Mutating a minibinder against a DUF6598 protein

The target is a DUF6598 domain-containing protein from the Panicoideae grasses, and the sequence used here may be a single domain of it. The binder is a 65-residue minibinder.

Target sequence: MMDKLFEFDPKKGSGSYTQVWFVDFSTFNLDDETQYGPMRFTDSLIKDNDEVIDSLNVLCLKIRSSDVGYPINVYGTVIVRDRLDMKCNYIFRRNRNNCQLVESEGESLILTGPTRGIVFCCDAYFEINLKIKQDKESEDRQFSKTLFDVDRARVDYRVKRQTIVSRLSEMDLIFAYVKKALEGAPLR

Starting binder: MEEVRKIVKEIISLTFPGVEYEYKVRQVGEEGKIIVEVYLPSLKHPRVLQFEDLEQLKEVLEEVR

Predicted complex (target, then binder):
Amino acid sequence: MMDKLFEFDPKKGSGSYTQVWFVDFSTFNLDDETQYGPMRFTDSLIKDNDEVIDSLNVLCLKIRSSDVGYPINVYGTVIVRDRLDMKCNYIFRRNRNNCQLVESEGESLILTGPTRGIVFCCDAYFEINLKIKQDKESEDRQFSKTLFDVDRARVDYRVKRQTIVSRLSEMDLIFAYVKKALEGAPLR
Amino acid sequence: MEEVRKIVKEIISLTFPGVEYEYKVRQVGEEGKIIVEVYLPSLKHPRVLQFEDLEQLKEVLEEVR
């Protein structure tokens, strides 16, 4: 399993992992979607601060550059995983029949998630698997395909722009650290 | 609150371009956190964004512009 997750990325000039590789594959399915529900209790205070933890607020994902120019029809997935369950939290999910048309640099992908707080007491993991639709599916291009992590210990400020270089693109992920989020401690 | 709403309006317009949405903004909690609920036609539940304070909103706006 681990070897199948490691791919050469011509734009990086090296191999890289495309999904989390450090899970126990005998008990864990990489395709499982998080079972924790959407954010709740946003209008109340949690009285026991031991149950409230820092959260990652995913704001936007901009296309900085495209090696194949514009316009492009983008589809695929962007997933965030946190230590709560390490399962898929989709922040972008479009099949080939529902592409987002991107007409120029600096445009953002329309993010429809996450729908719950992402635990950020340690690392959060992002998996990008985006393609550009062509006339034939066999000709579709890999636009971005990579795993990267956001390390809580390396976040010195409250808003960060993380550049992601993969395949045919450079993108910017903009996210914010939120201290003691109102829904950061789900029911056990 | 008028400045918070102005900045949130701009952030949402930049992050959901060409999308039909409604949103609500409020401040809650002891720390005055800013909660933004974005209602999209395609979702059963609103997308909820959470910000520490006005200063973080300004920082976010600079990054999403």

The site consists mostly of strands and loops. It includes the target's strand around N57 to K62, a loop around I110 to P114, the stretch from R158 to R161, and the segment from I174 to E183. Structures and effects on binding alike are computational judgments about a modelled interface, not measurements. Each round mutates the current lead, meaning the best design so far, beginning with the starting binder.

Round 1. Change: R to N at position 26. Predicted effect on the binder's hold on the target: neither tighter nor looser. On the binder's first strand, R26 has no steady partner, whereas N26 rests against target D43. Binder V28, I35 and E37 also pick up contacts around target T42 and D43, while binder R65 loses its backbone hydrogen bond to target K62. The exchange brings no net gain, and the starting binder remains the current lead.

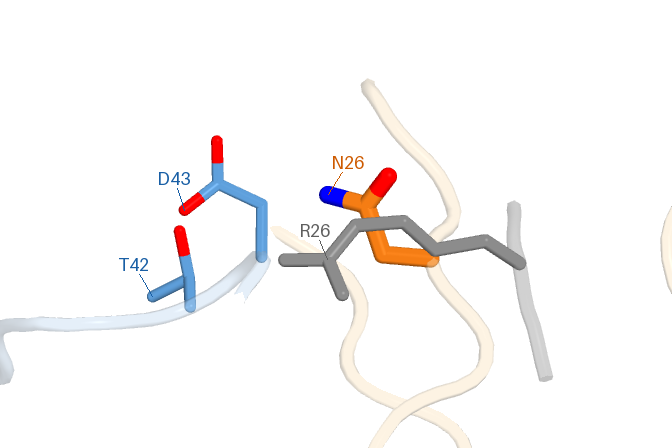
R to N at position 26 beside target T42 and D43, with the old side chain in gray, the new one in orange and target residues in blue. Each close-up shows one of several predicted models, with close polar atoms joined by dashes; a bond that most other predictions lack is treated as absent in the text.

Round 2. With L to Y at position 40 and R to F at position 47, the predicted affinity of the binder for the target falls. On the binder's third strand, R47 hydrogen-bonds to the backbone of target V58, L111 and G113. Phenylalanine's side chain cannot donate such bonds, and it only grazes target G113 and P114. On the second strand, binder Y40 replaces a faint contact with target T112 by a hydrogen bond to the target's L111 backbone. Losing the arginine is the likelier cause, though neither mutation is tested alone. Both are dropped.

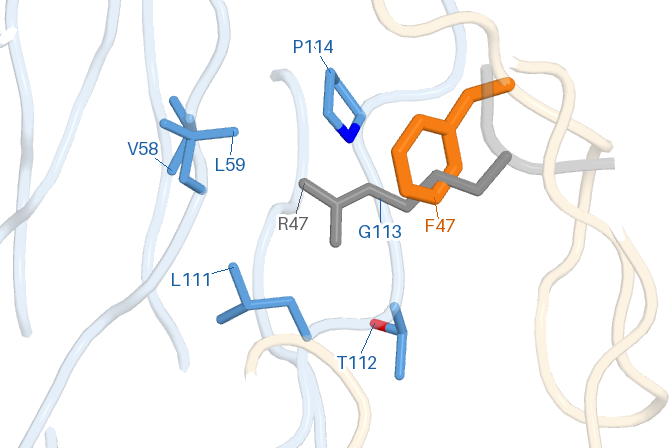
R to F at position 47, with target V58, L59 and L111 to P114.

Round 3. Incorporating E to M at position 59 is not expected to alter affinity. On the binder's second helix, E59 forms a salt bridge with target R158 and lies against target V159. Methionine gives up the charge but packs against both residues, which suggests that this particular salt bridge is dispensable. The current lead is unchanged.

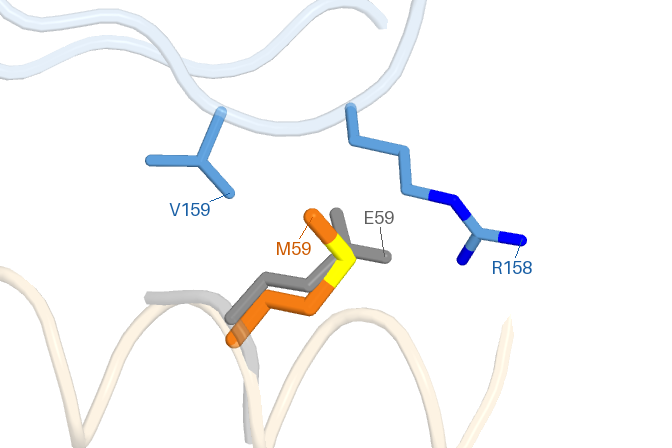
E to M at position 59, with target R158 and V159.

Round 4. Change: P to R at position 46. Predicted effect on the binder's hold: tighter. Neither residue at this third-strand position makes steady contact with the target. Nearby, binder H45 takes over from binder L43 in touching target T112, and binder R47 loses its hydrogen bond to target L111. These shifts do not explain the gain. Proline lacks a backbone NH and often fits strands poorly, so its removal may help the binder's own structure. R46 is carried forward.

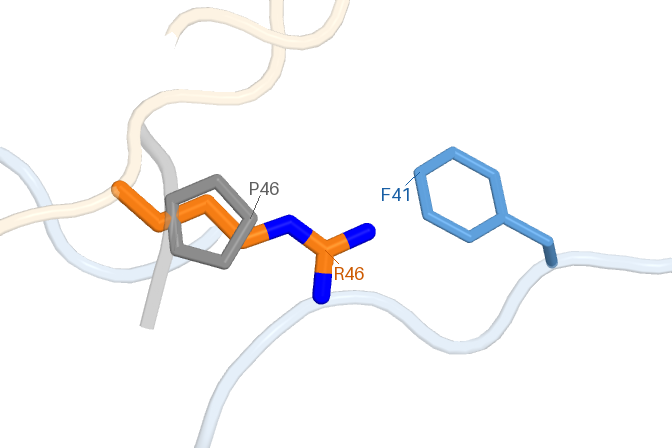
P to R at position 46, with target F41.

Round 5. With F to Y at position 16 and G to Q at position 32, the computed affinity rises. Both positions lie in binder loops. Y16 keeps the ring's contact with target I110 and adds a hydrogen bond to the backbone of target L111, while binder Q32, like the glycine before it, has no steady partner. Binder R47 stops resting on target G113. A ring tipped with a hydroxyl plausibly suits a loop offering both a nonpolar side chain and accessible backbone, but the credit cannot be divided between the mutations. Both join the current lead.

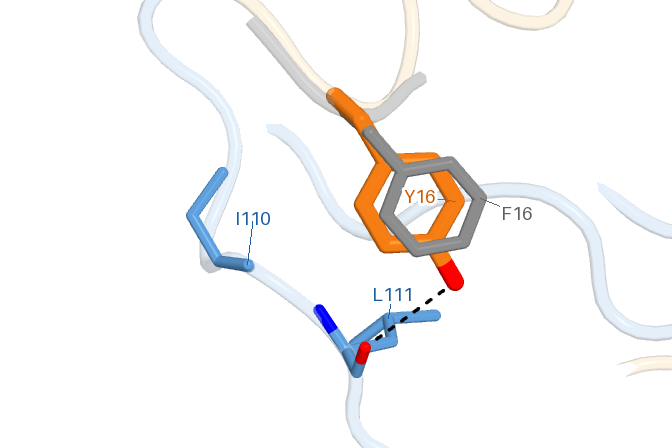
F to Y at position 16, with target I110 and L111.

Round 6. Incorporating K to R at position 33 is predicted to boost affinity. On the binder's second strand, K33 hydrogen-bonds to the backbone of target K179. Arginine reaches the backbone of target K180 as well, probably because its broad guanidinium group can donate in several directions. Binder E52 also gains a salt bridge with target R158. These gains appear to outweigh the loss of binder Y16's contact with target I110 and of binder H45's hydrogen bonds to target T112 and G113. R33 is kept.

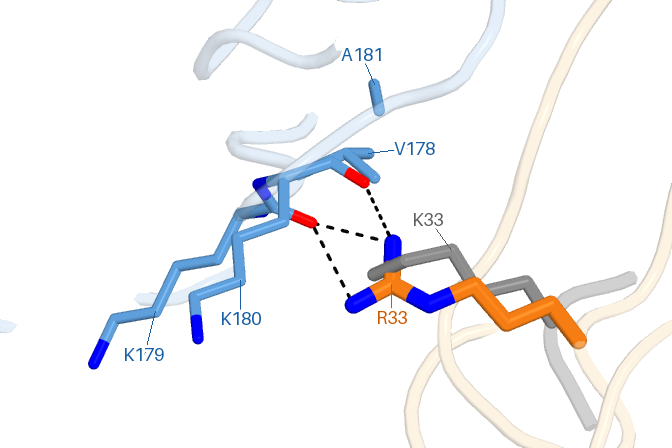
K to R at position 33, with target V178 to A181.

Round 7. Change: V to Y at position 60. Predicted effect on the binder's hold: much looser. On the second helix, binder V60 sits against the nonpolar target residues L59 and V159. Tyrosine still touches target L59, bonds to its backbone and reaches target I174, but it leaves V159. Meanwhile binder V64 loses target I174, and binder L49 loses target N57. The large polar ring probably crowds a place that fits valine, at a cost that new hydrogen bonds cannot repay. The current lead keeps V60.

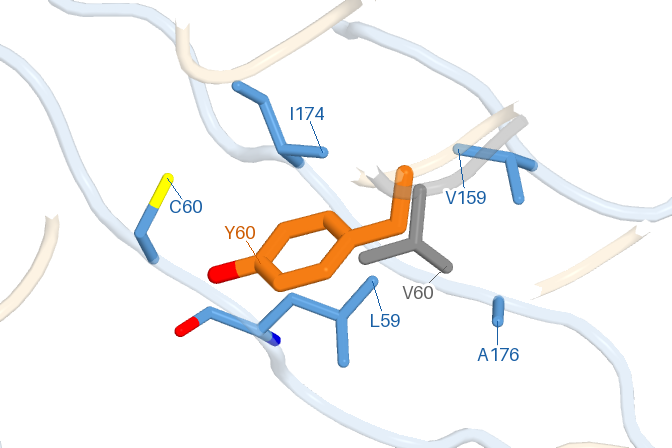
V to Y at position 60, with target L59, C60, V159, I174 and A176.

Round 8. With F to Y at position 51 and E to G at position 59, the modelled affinity stays where it was. On the third strand, binder F51 packs against target L59, whereas Y51 only brushes target N57 and L59. Binder G59 gives up the salt bridge to target R158, but binder E55 forms one instead, and binder L43 and H45 gain contacts with target I110 and G113. These may offset the losses. Neither mutation is kept.

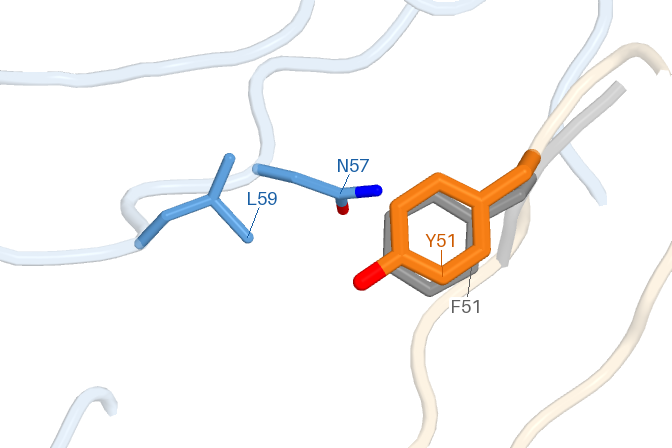
F to Y at position 51, with target N57 and L59.

Round 9. Incorporating T to I at position 15 is expected to reduce affinity. On the binder's first helix, T15 rests against target C60, while isoleucine meets target L59 instead. Contacts along the target's loop also shuffle: binder Y16 gains target I110 as binder P17 loses it, and binder H45 trades contact with target G113 for a hydrogen bond to target T112. The bulkier side chain may nudge this edge out of place, though the contacts give no clear cause. T15 stays.

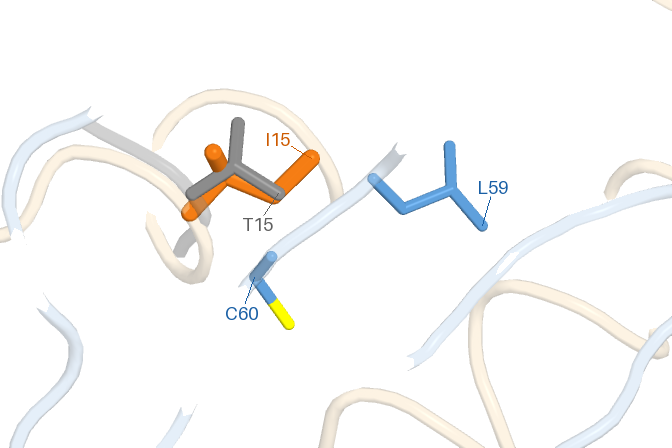
T to I at position 15, with target L59 and C60.

Round 10. Change: Y to F at position 23 and Q to Y at position 50. Predicted effect on the binder's hold: looser. Binder position 23, on the first strand, has no steady target contact either way. On the third strand, binder Y50 retains the backbone hydrogen bond to target N57 and the contact with target A181, but loses target V178. The ring may fit poorly there, or removing the hydroxyl at position 23 may disturb the binder itself. Both mutations are set aside.

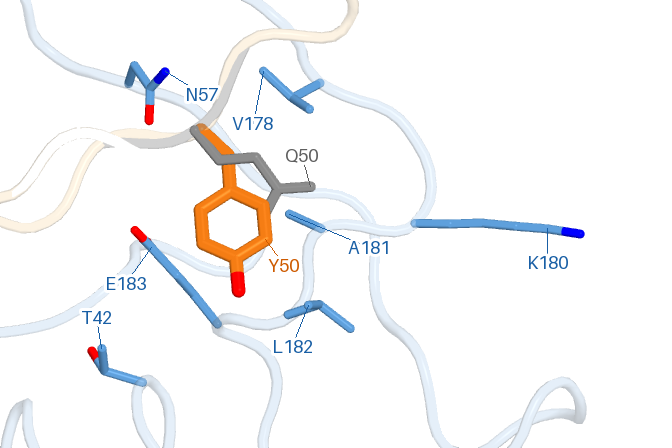
Q to Y at position 50, with target residues including N57, V178 and A181.

Round 11. With I to M at position 35, the predicted affinity holds level. On the binder's second strand, I35 makes no lasting contact, while the longer, flexible methionine reaches target F41 and L182. The nonpolar match is reasonable, but this patch seems to offer little reward. The current lead keeps I35.

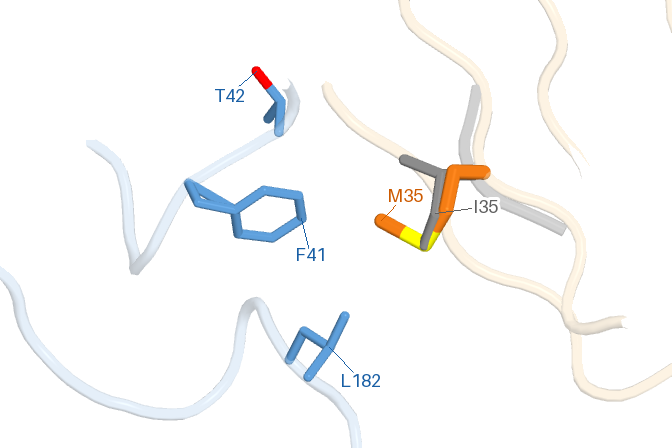
I to M at position 35, with target F41, T42 and L182.

Round 12. Incorporating V to M at position 64 is not predicted to alter affinity. At the end of the second helix, binder V64 lies against target C60 and I174 and makes a backbone hydrogen bond to target K62. Methionine preserves all of this and extends to target L59. There appears to be room for a longer nonpolar side chain but no benefit from it, so V64 stays.

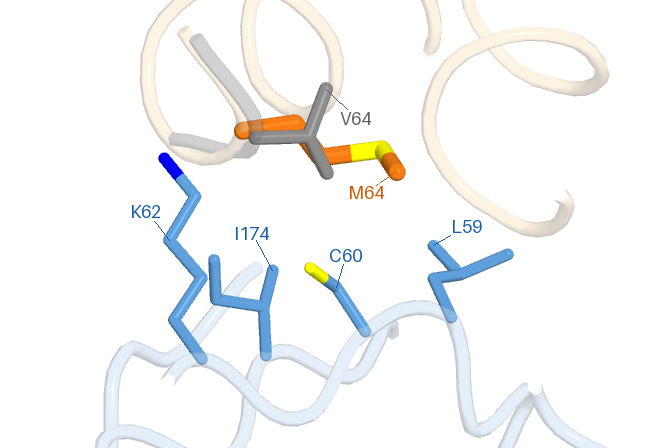
V to M at position 64, with target L59, C60, K62 and I174.

Round 13. Change: L to V at position 49. Predicted effect on the binder's hold: neither tighter nor looser. Both side chains sit on the third strand against target N57, and binder Y16 and L43 adjust their contacts around target I110 and L111. Valine suits strands and is apparently large enough to do leucine's job here. The mutation is not carried forward.

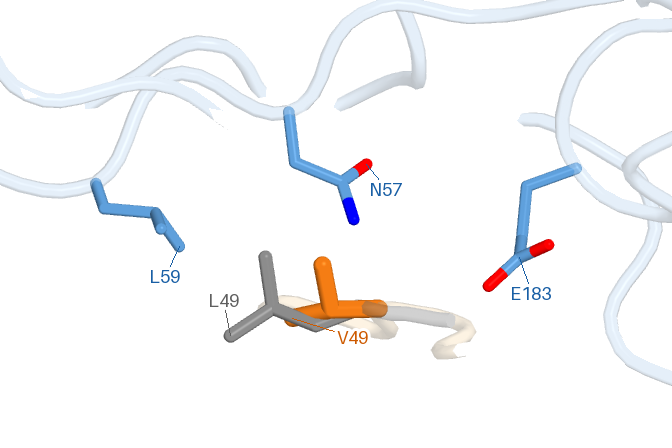
L to V at position 49, with target N57, L59 and E183.

Round 14. With Q to T at position 50, the computed affinity is essentially unchanged. Threonine keeps this strand position's backbone hydrogen bond to target N57 and its packing against target V178 and A181. It adds hydrogen bonds to target L182 and E183, which may do little more than replace bonds to water. Unlike the tyrosine of round 10, it preserves the contact with target V178, hinting that fit matters more here than extra bonds. The current lead keeps Q50.

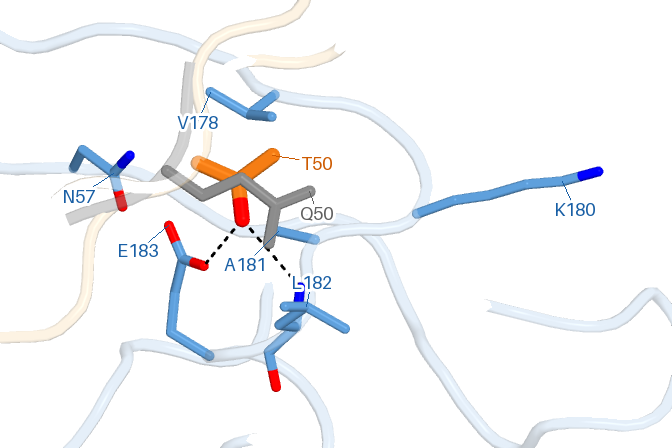
Q to T at position 50, with target N57, V178 and K180 to E183.

Round 15. Incorporating R to E at position 26 and Q to V at position 56 is predicted to reduce affinity. On the second helix, binder Q56 hydrogen-bonds to the backbone of target R158 and Y177; valine can only lean against R158. On the first strand, binder E26 loses arginine's light touch on target T42 and D43. The binder shifts on the target, and its R33 loses the bonds to target K179 and K180. Since position 26 tolerates asparagine in round 1, suspicion falls on the loss of Q56, although a negative charge near target D43 could also contribute. Neither mutation is kept.

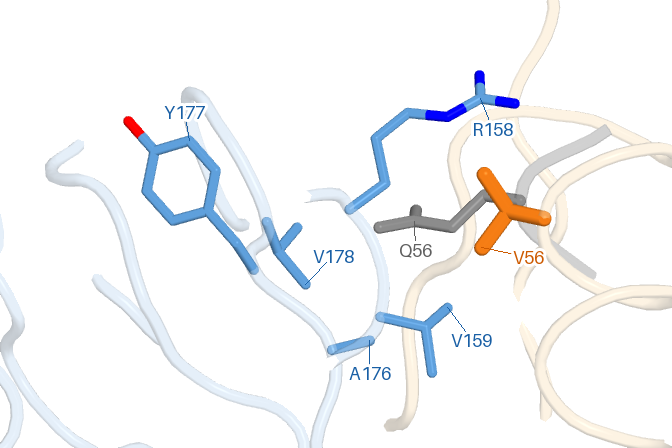
Q to V at position 56, with target R158, V159 and A176 to V178.

Round 16. Change: D to Q at position 53. Predicted effect on the binder's hold: looser. From a binder loop, D53 forms a salt bridge with target R158, which the neutral glutamine hardly reaches. Compare round 3, where removing another salt bridge to the same arginine has no apparent cost: the placement of a charge seems to matter as well as its sign. D53 stays.

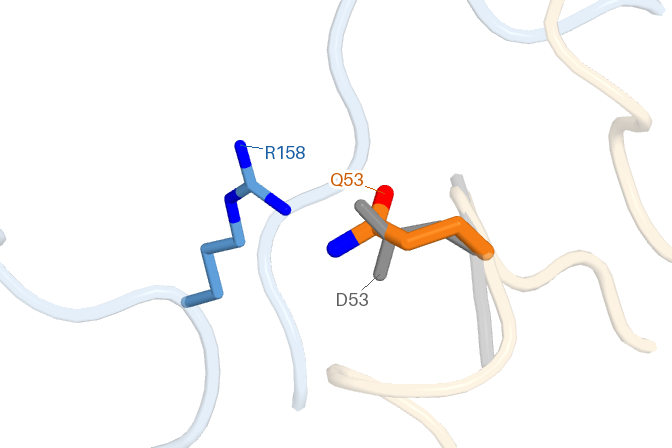
D to Q at position 53, with target R158.

Round 17. With V to T at position 28 and I to R at position 35, the predicted affinity stays where it was. On the first strand, binder T28 loses valine's glancing contact with target T42 and L182. On the second, binder R35 settles against target F41. Binder L43 gains target I110 while binder Q50 loses target V178, so losing that contact is not always costly. As in round 11, reaching target F41 brings no evident advantage, and neither mutation is adopted.

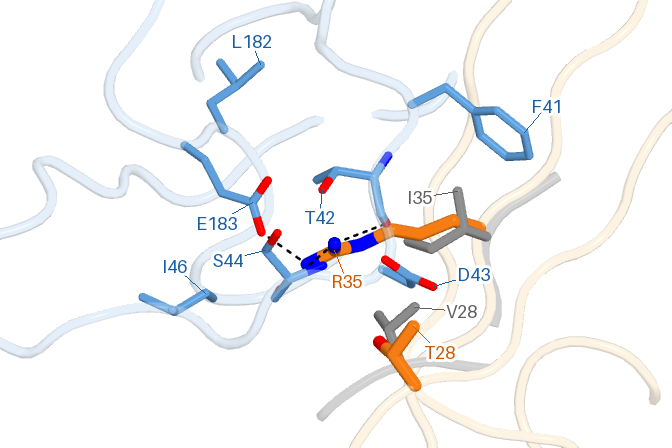
I to R at position 35 and V to T at position 28, with target residues including F41, T42, D43 and L182.

The best design is the lead from round 6. It carries F to Y at position 16, G to Q at position 32, K to R at position 33 and P to R at position 46. It is predicted to bind far better than the starting binder, and its interface is modelled with confidence.

Final binder: MEEVRKIVKEIISLTYPGVEYEYKVRQVGEEQRIIVEVYLPSLKHRRVLQFEDLEQLKEVLEEVR

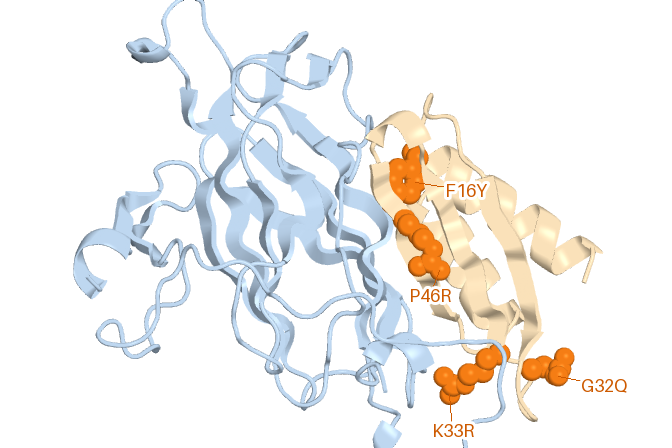
The whole final complex, with the target in pale blue, the binder in pale orange and the side chains that differ from the start as orange spheres.

For this target, the predictions favor polar side chains that reach its backbone. These are arginine at binder position 33 for target K179 and K180 and, judging from paired mutations, arginine at 47 for target V58 and glutamine at 56 for target R158 and Y177. They favor aspartate at binder position 53 facing target R158, while the charge at binder position 59 is optional. Arginine is preferred over proline at binder position 46, and the binder's Y16 and Q32 are favored as a pair.

The nonpolar patch of target L59, C60, V159 and I174 is met by binder T15, F51, V60 and V64. Here the predictions favor compact valine at 60 and threonine at 15, while 64 accepts valine or methionine. Beside target N57, binder position 49 accepts leucine or valine, and 50 accepts glutamine or threonine. The predictions argue most strongly against tyrosine at binder position 60, then against isoleucine at 15 and glutamine at 53, and more tentatively against aromatic rings at 47 or 50 and valine at 56. Extra contacts with target F41 to D43 bring no predicted gain.